# Reading an interface: a nanobody against a SnoaL-like protein

The surface this nanobody covers is a stretch of helix that mixes acidic side chains with leucines, together with the loop after it and a nearby patch bearing an arginine and another leucine. It belongs to a SnoaL-like domain-containing protein from Actinomycetes. All structures and binding outcomes here are computed, not measured.

Target: MSAGEQTPEELETLLEDAVLLGDAMAVARLFEPGGLLVDDGAARQLRGRAEIQQAAVWRRGYLGEPRRVLQAGDIALLLGPGVVNVVHRDADGTWRYAICVVAEANSD

Starting nanobody: EVQLVESGGGLVQAGGSLRLSCAASGSLSSIRVMGWYRQAPGKQRVVVASITRHGSIKYSNSVKGRFTISRDNAKNTVYLQMNSLKPEDTAVYYCWLLDDYWTEYWGQGTQVTVSS

Modelled complex:
Amino acid sequence: MSAGEQTPEELETLLEDAVLLGDAMAVARLFEPGGLLVDDGAARQLRGRAEIQQAAVWRRGYLGEPRRVLQAGDIALLLGPGVVNVVHRDADGTWRYAICVVAEANSD
Amino acid sequence: EVQLVESGGGLVQAGGSLRLSCAASGSLSSIRVMGWYRQAPGKQRVVVASITRHGSIKYSNSVKGRFTISRDNAKNTVYLQMNSLKPEDTAVYYCWLLDDYWTEYWGQGTQVTVSS
Repeated sequence: MSAGEQTPEELETLLEDAVLLGDAMAVARLFEPGGLLVDDGAARQLRGRAEIQQAAVWRRGYLGEPRRVLQAGDIALLLGPGVVNVVHRDADGTWRYAICVVAEANSD
Repeated sequence: EVQLVESGGGLVQAGGSLRLSCAASGSLSSIRVMGWYRQAPGKQRVVVASITRHGSIKYSNSVKGRFTISRDNAKNTVYLQMNSLKPEDTAVYYCWLLDDYWTEYWGQGTQVTVSS
């Protein structure tokens, strides 16, 4: 079953849970197949679900914070301190990350 | 100060069941994740099951289908129902939580011994 959601906010909740559970496959499935994860603190980019699944980039300051949601149709921008995410709704109504930026957070 | 109190461990024959409980108390903020780890003799502590405050659950492959985790957020309590126990499940089981300030807390552990 695909790990998508019907709102950008619920996508963010699913990401938080997947990261907290250490479920790398669930994290990767929240991205589009060609999605981009930017680890800004390490100045690197991870492209596609396989690379994203292997990543150890998730930091405390990223998860669970409210986002400002700017939605235009099937595209939304999620903004917060050190967070810029572009999310995309596919034809079945499931939201996924197209681009997720993880900024430097408090030490892990 | 936060304390985790585990109960329900013990000795059981293979195929049997045990139910572990862990209550968190003290100066405790909201809890993001609660769960169970175990450590067999000579091995590293590994995750058994975790449950988030939103109800998302993950099990290790070795216990999937046999163990069930649940939590009561109002009581800050996590449970682990362990069915179809095998000798390989023998370990010290530790309650664990991650609070809203990203602080980890661990219980002192409870022994589970499954005899063949």

Numbering runs sequentially along each chain, without an antibody numbering scheme.

At the start, the binder's Arg32 (CDR1) and Arg53 (CDR2) form salt bridges with target Glu16. In CDR2, Thr52, His54 and Ser56 hydrogen-bond to target Asp17, while Lys58 reaches the target's loop. Trp102 (CDR3) rests on target Leu20, Arg60 and Leu63. Every edit is to the binder, and each mutant is compared with the working design, the best so far.

## His54Phe/Ser56Glu

Is His54Phe/Ser56Glu favourable or unfavourable for binding?

Prediction: Strongly unfavourable. Both original CDR2 residues hydrogen-bond to target Asp17, and the mutant has no reliable pose. Phenylalanine cannot make that bond and glutamate brings a like charge, so either could be responsible.

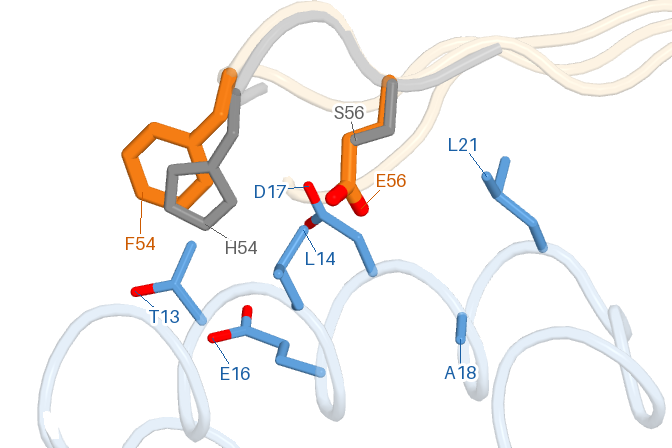
His54Phe/Ser56Glu laid onto the earlier pose near target Thr13 and Asp17, with old side chains gray, new ones orange and target residues blue. In every panel, a dashed line is a polar contact in that particular model; the text goes by what most predictions agree on, which may be fewer bonds.

## Val33Trp

How does Val33Trp affect the thermodynamic favourability of binding?

Prediction: It drops sharply. Val33 in CDR1 only grazes target Leu20, which might suggest room to grow. With tryptophan, however, no convincing complex forms, probably because the ring is too large.

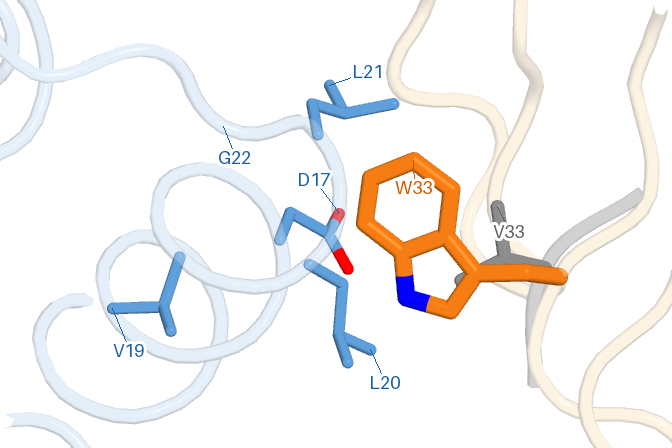
Val33Trp laid onto the earlier pose beside target Leu20 and Leu21.

## Ser56Leu

Is binding worse or better with Ser56Leu?

Prediction: Worse. Serine's hydroxyl bonds to target Asp17, and with leucine the binder's placement becomes uncertain. A hydrocarbon side chain seems a poor partner for this carboxylate.

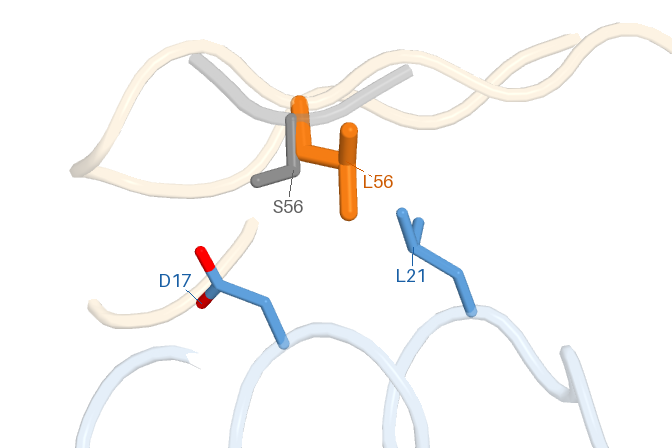
Ser56Leu with target Asp17 and Leu21.

## Arg32Asp/Ser50Thr

Is binding gained or reduced with Arg32Asp/Ser50Thr?

Prediction: Greatly reduced, with no dependable pose. Arg32 pairs with target Glu16 and lies against Leu20, whereas Ser50 in CDR2 just brushes Leu21. Charge reversal beside Glu16 is the likelier cause, though the edits are not separated.

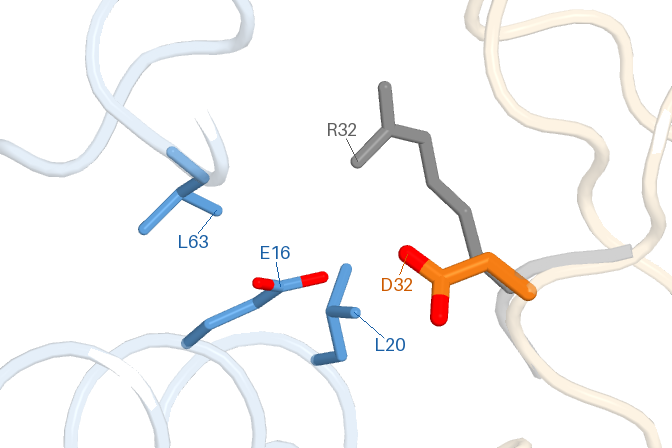
Arg32Asp laid onto the earlier pose near target Glu16 and Leu20.

## Arg32Ile/His54Thr

Would Arg32Ile/His54Thr favour or disfavour binding?

Prediction: It strongly disfavours it, and the model finds no settled arrangement. Isoleucine cannot form a salt bridge with target Glu16, and threonine may be too short to replace histidine against Thr13 and Asp17.

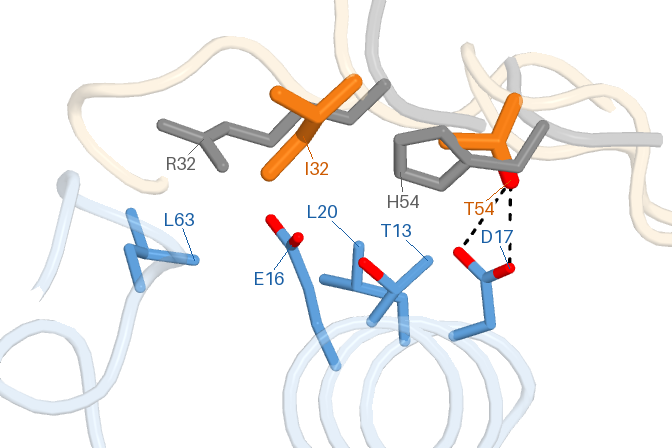
Arg32Ile/His54Thr with target Thr13, Glu16, Asp17 and Leu20.

## Ser50Lys/Tyr101Val

What does Ser50Lys/Tyr101Val do to the favourability of binding?

Prediction: It goes up. Where serine hardly reaches target Leu21, lysine packs against it and hydrogen-bonds to the backbone of Leu20. A long chain with a donor at its tip suits both jobs. Position 101 in CDR3 has no stable target contact before or after, so lysine is the plausible, though unproven, source of the gain. Both edits enter the working design.

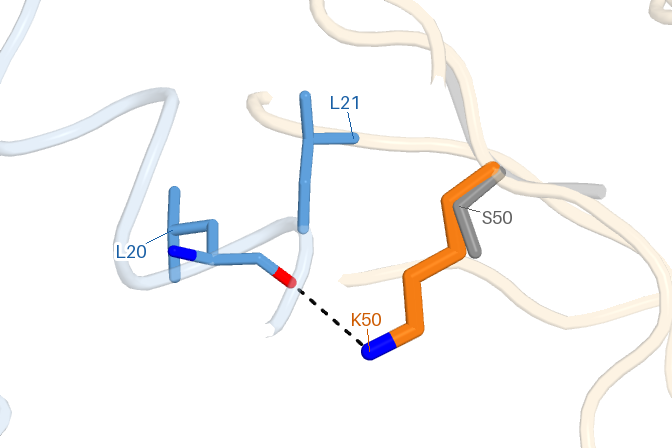
Ser50Lys beside target Leu20 and Leu21.

## Thr52Val/Lys58Phe

Does Thr52Val/Lys58Phe make binding worse or better?

Prediction: Much worse, leaving no trustworthy pose. Valine keeps threonine's shape but lacks the hydroxyl that bonds to target Asp17. Phenylalanine lacks the amine that Lys58 offers the backbone of target Gly22. Either loss could matter.

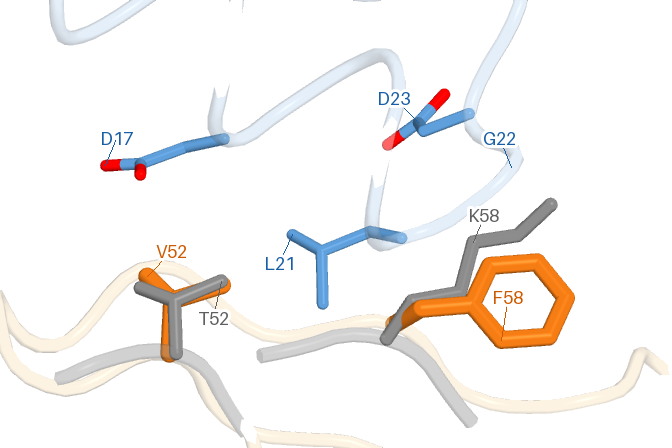
Thr52Val/Lys58Phe with target Asp17, Leu21, Gly22 and Asp23.

## Arg32His

Does Arg32His bring a gain or a reduction in binding?

Prediction: A reduction. Histidine still touches target Leu20 but loses the salt bridge to Glu16, presumably being too short and mostly uncharged. Elsewhere, binder Lys50 loses its backbone bond, Lys58 leaves target Asp23, and a salt bridge between binder Glu104 and target Arg60 disappears.

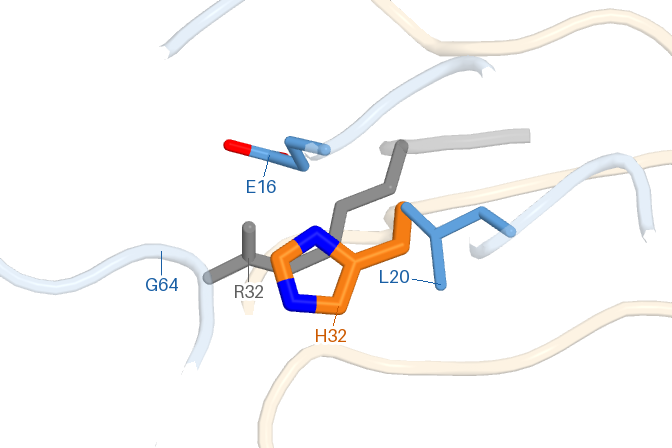
Arg32His with target Glu16 and Leu20.

## Thr52Lys/Ser56Leu

Is Thr52Lys/Ser56Leu a favourable or an unfavourable pair?

Prediction: Very unfavourable, with no credible pose. Both hydroxyls that bond to target Asp17 are removed. Leucine has already fared poorly alone, and lysine, despite its complementary charge, may not fit where threonine nestles against Asp17 and Leu21.

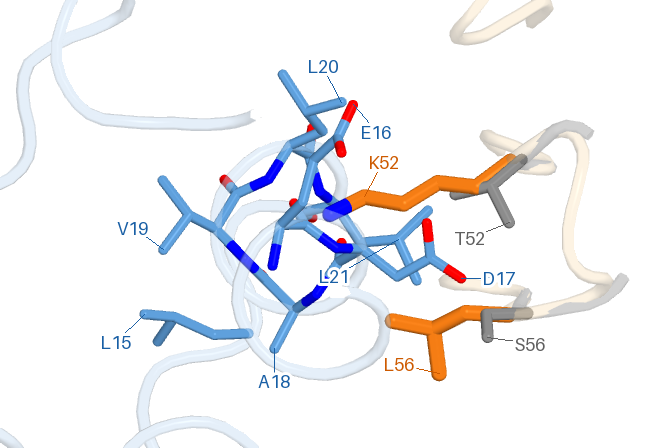
Thr52Lys/Ser56Leu laid onto the earlier pose near target Asp17 and Leu21.

## Ser56Asn

How does the favourability of binding respond to Ser56Asn?

Prediction: It is essentially unaffected. Asparagine keeps serine's hydrogen bond and packing with target Asp17, suggesting that another donor can serve here. The bridge from binder Glu104 to target Arg60 goes at no evident cost. The working design keeps serine.

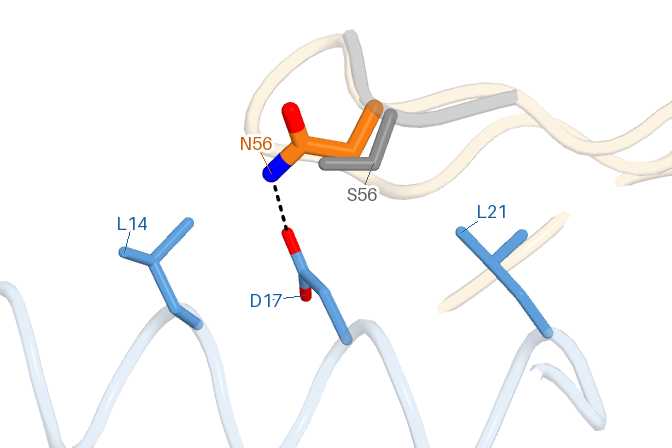
Ser56Asn with target Leu14, Asp17 and Leu21.

## Lys50Tyr

Is the target bound worse or better with Lys50Tyr?

Prediction: Worse. Tyrosine keeps the bond to the backbone of target Leu20 but not the packing on Leu21. Binder Thr52 shifts from Leu21 to Leu20, and contacts with target Asp23 and Arg60 are also lost. The rigid ring apparently fits less well than a flexible chain.

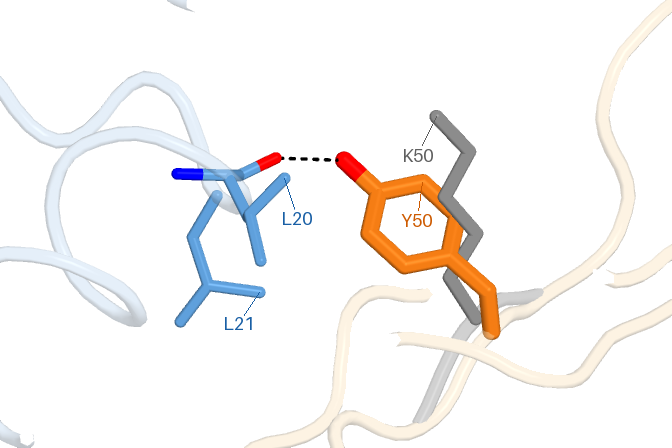
Lys50Tyr beside target Leu20 and Leu21, with the old binder laid onto the new pose.

## Thr52Tyr/Trp102Glu

Is binding gained or lost with Thr52Tyr/Trp102Glu?

Prediction: Much is lost, and no clear pose emerges. Tyrosine may crowd target Asp17 and Leu21, while glutamate removes the broad ring covering Leu20, Arg60 and Leu63. Their shares cannot be told apart.

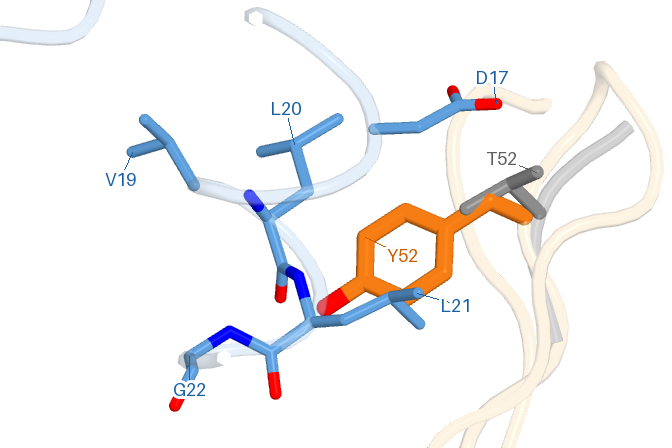
Thr52Tyr laid onto the earlier pose near target Asp17, Leu20 and Leu21.

## Ile57Thr/Leu98Thr

Is Ile57Thr/Leu98Thr favourable for binding, or unfavourable?

Prediction: Unfavourable. Position 57 in CDR2 only skims target Leu21 with either side chain. In CDR3, Leu98 packs against target Arg60, and the shorter threonine makes no lasting contact. That loss may explain the decline, although position 57 could contribute.

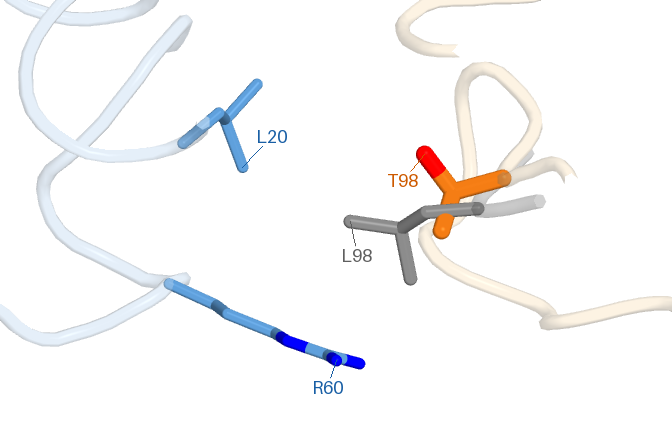
Leu98Thr with target Leu20 and Arg60.

## Trp102Tyr

How is the favourability of binding affected by Trp102Tyr?

Prediction: It stays about level. Tyrosine gives up target Leu20 but still lies against Arg60 and Leu63, and its backbone hydrogen-bonds to Arg60. The exchanges seem to balance, and tryptophan stays.

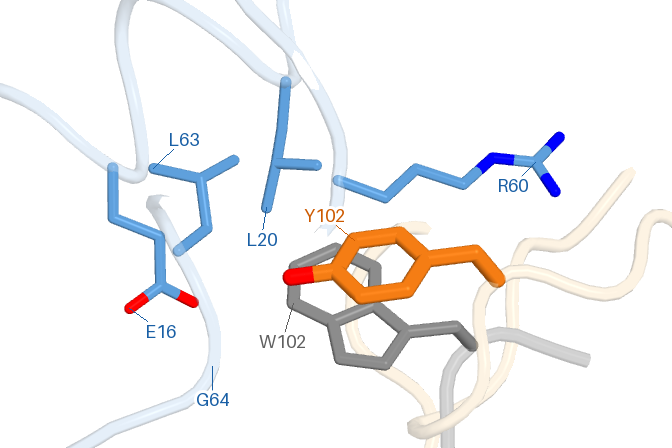
Trp102Tyr with target Leu20, Arg60 and Leu63.

## Thr52His

Is binding worse or better with Thr52His?

Prediction: Far worse, with no reliable placement. Histidine can donate a hydrogen bond, but its ring probably cannot occupy threonine's place against target Asp17 and Leu21. This single edit shows how sensitive position 52 is.

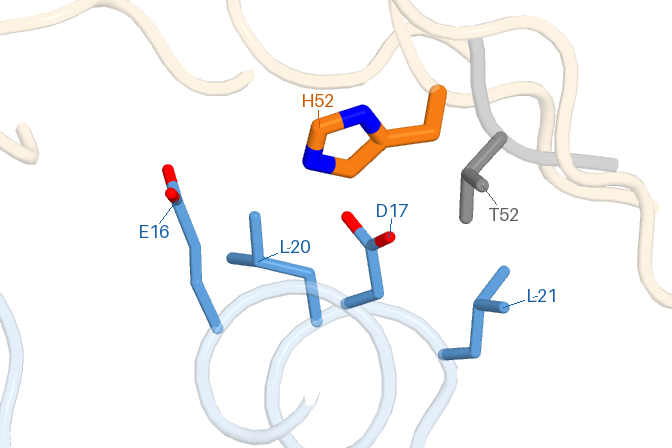
Thr52His with target Asp17, Leu20 and Leu21.

## His54Glu/Leu98Tyr

Is binding gained or reduced with His54Glu/Leu98Tyr?

Prediction: Heavily reduced, and the pose is unresolved. Glutamate replaces a hydrogen-bond partner of target Asp17 with a like charge, while tyrosine adds bulk where leucine meets Arg60. Repulsion is plausible, but neither edit is isolated.

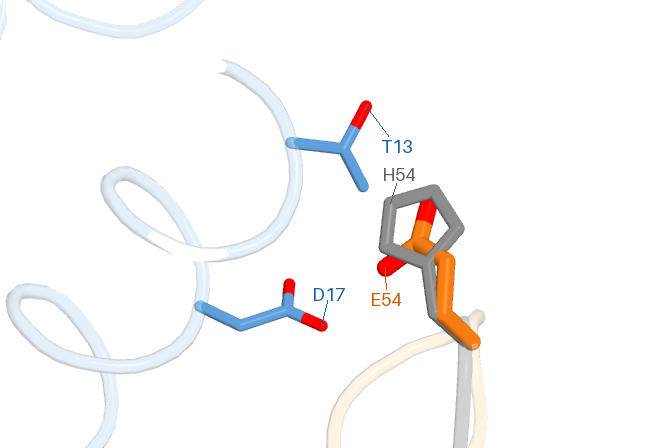
His54Glu laid onto the earlier pose beside target Thr13 and Asp17.

## Ser56Arg

Does Ser56Arg favour or disfavour binding?

Prediction: It favours it. Serine engages only target Asp17, whereas arginine forms a salt bridge with Asp17, hydrogen-bonds to Thr13 and packs on Leu14. Its charge and reach apparently outweigh the loss of the binder's Lys58 contact with Asp23 and Glu104 bridge to Arg60. Arg56 joins the working design.

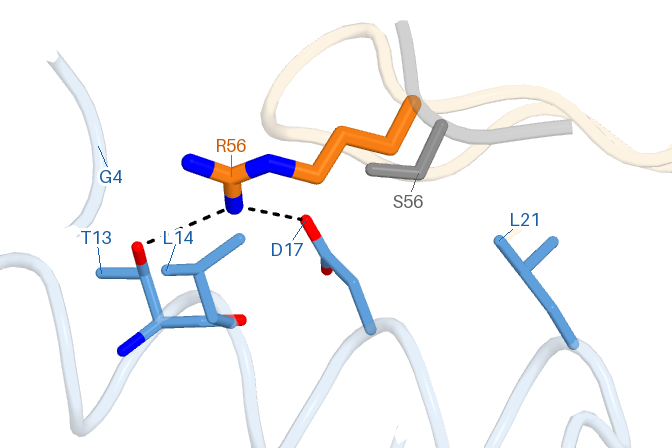
Ser56Arg with target Thr13, Leu14 and Asp17.

## Ser29Pro

What happens to the favourability of binding with Ser29Pro?

Prediction: It hardly moves. Neither residue makes a persistent target contact from this CDR1 position, and proline's stiffer backbone seems tolerated. Serine is retained.

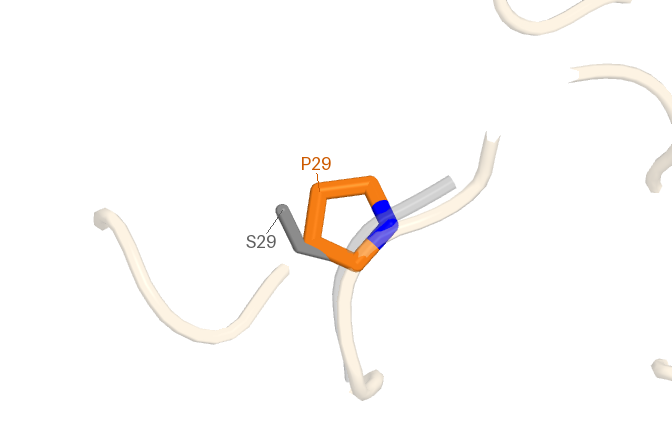
Ser29Pro, with no target residue close enough to be drawn.

## Arg32Glu/Trp102Gln

Does binding get worse or better with Arg32Glu/Trp102Gln?

Prediction: Much worse. Glu32 loses the salt bridge to target Glu16 and scarcely meets Leu20, while Gln102 keeps only Leu63. Binder Lys50 and Lys58 lose their bonds to the target backbone, though Lys58 regains Asp23. Both edits strip packing from Leu20, so both probably contribute.

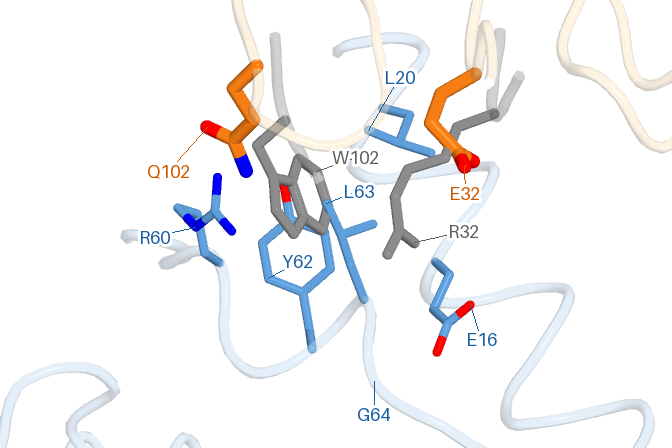
Arg32Glu/Trp102Gln with target Glu16, Leu20, Arg60 and Leu63.

## What this target wants from a binder

The best design carries Ser50Lys/Ser56Arg/Tyr101Val. It is predicted to bind far better than the starting nanobody, with moderate confidence in the modelled interface.

Final nanobody: EVQLVESGGGLVQAGGSLRLSCAASGSLSSIRVMGWYRQAPGKQRVVVAKITRHGRIKYSNSVKGRFTISRDNAKNTVYLQMNSLKPEDTAVYYCWLLDDVWTEYWGQGTQVTVSS

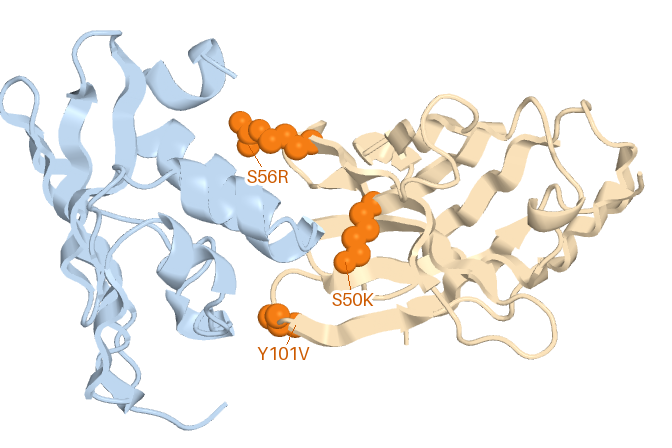
The final complex, with the target pale blue, the binder pale orange and side chains that differ from the start as orange spheres.

The predictions favour positive charges and hydrogen-bond donors facing the target's acidic helix. Binder Arg32 and Arg53 pair with Glu16, although Arg53 is never varied. Around Asp17, they favour a small hydroxyl at binder position 52 and arginine at 56, where serine or asparagine does less well. His54 also bonds to Asp17, but is only ever replaced alongside another edit.

Near target Leu20 and Leu21, the preferred design has a compact Val33 and long, flexible lysines at 50 and 58, which pack on Leu21 and bond to the target backbone. Over target Arg60 and Leu63, an aromatic ring at binder position 102 is favoured, either tryptophan or tyrosine, and Leu98 is probably worth keeping.

The predictions argue against acidic side chains facing Glu16 or Asp17, purely hydrophobic replacements for the donors around Asp17, and bulky residues at binder positions 33 and 52.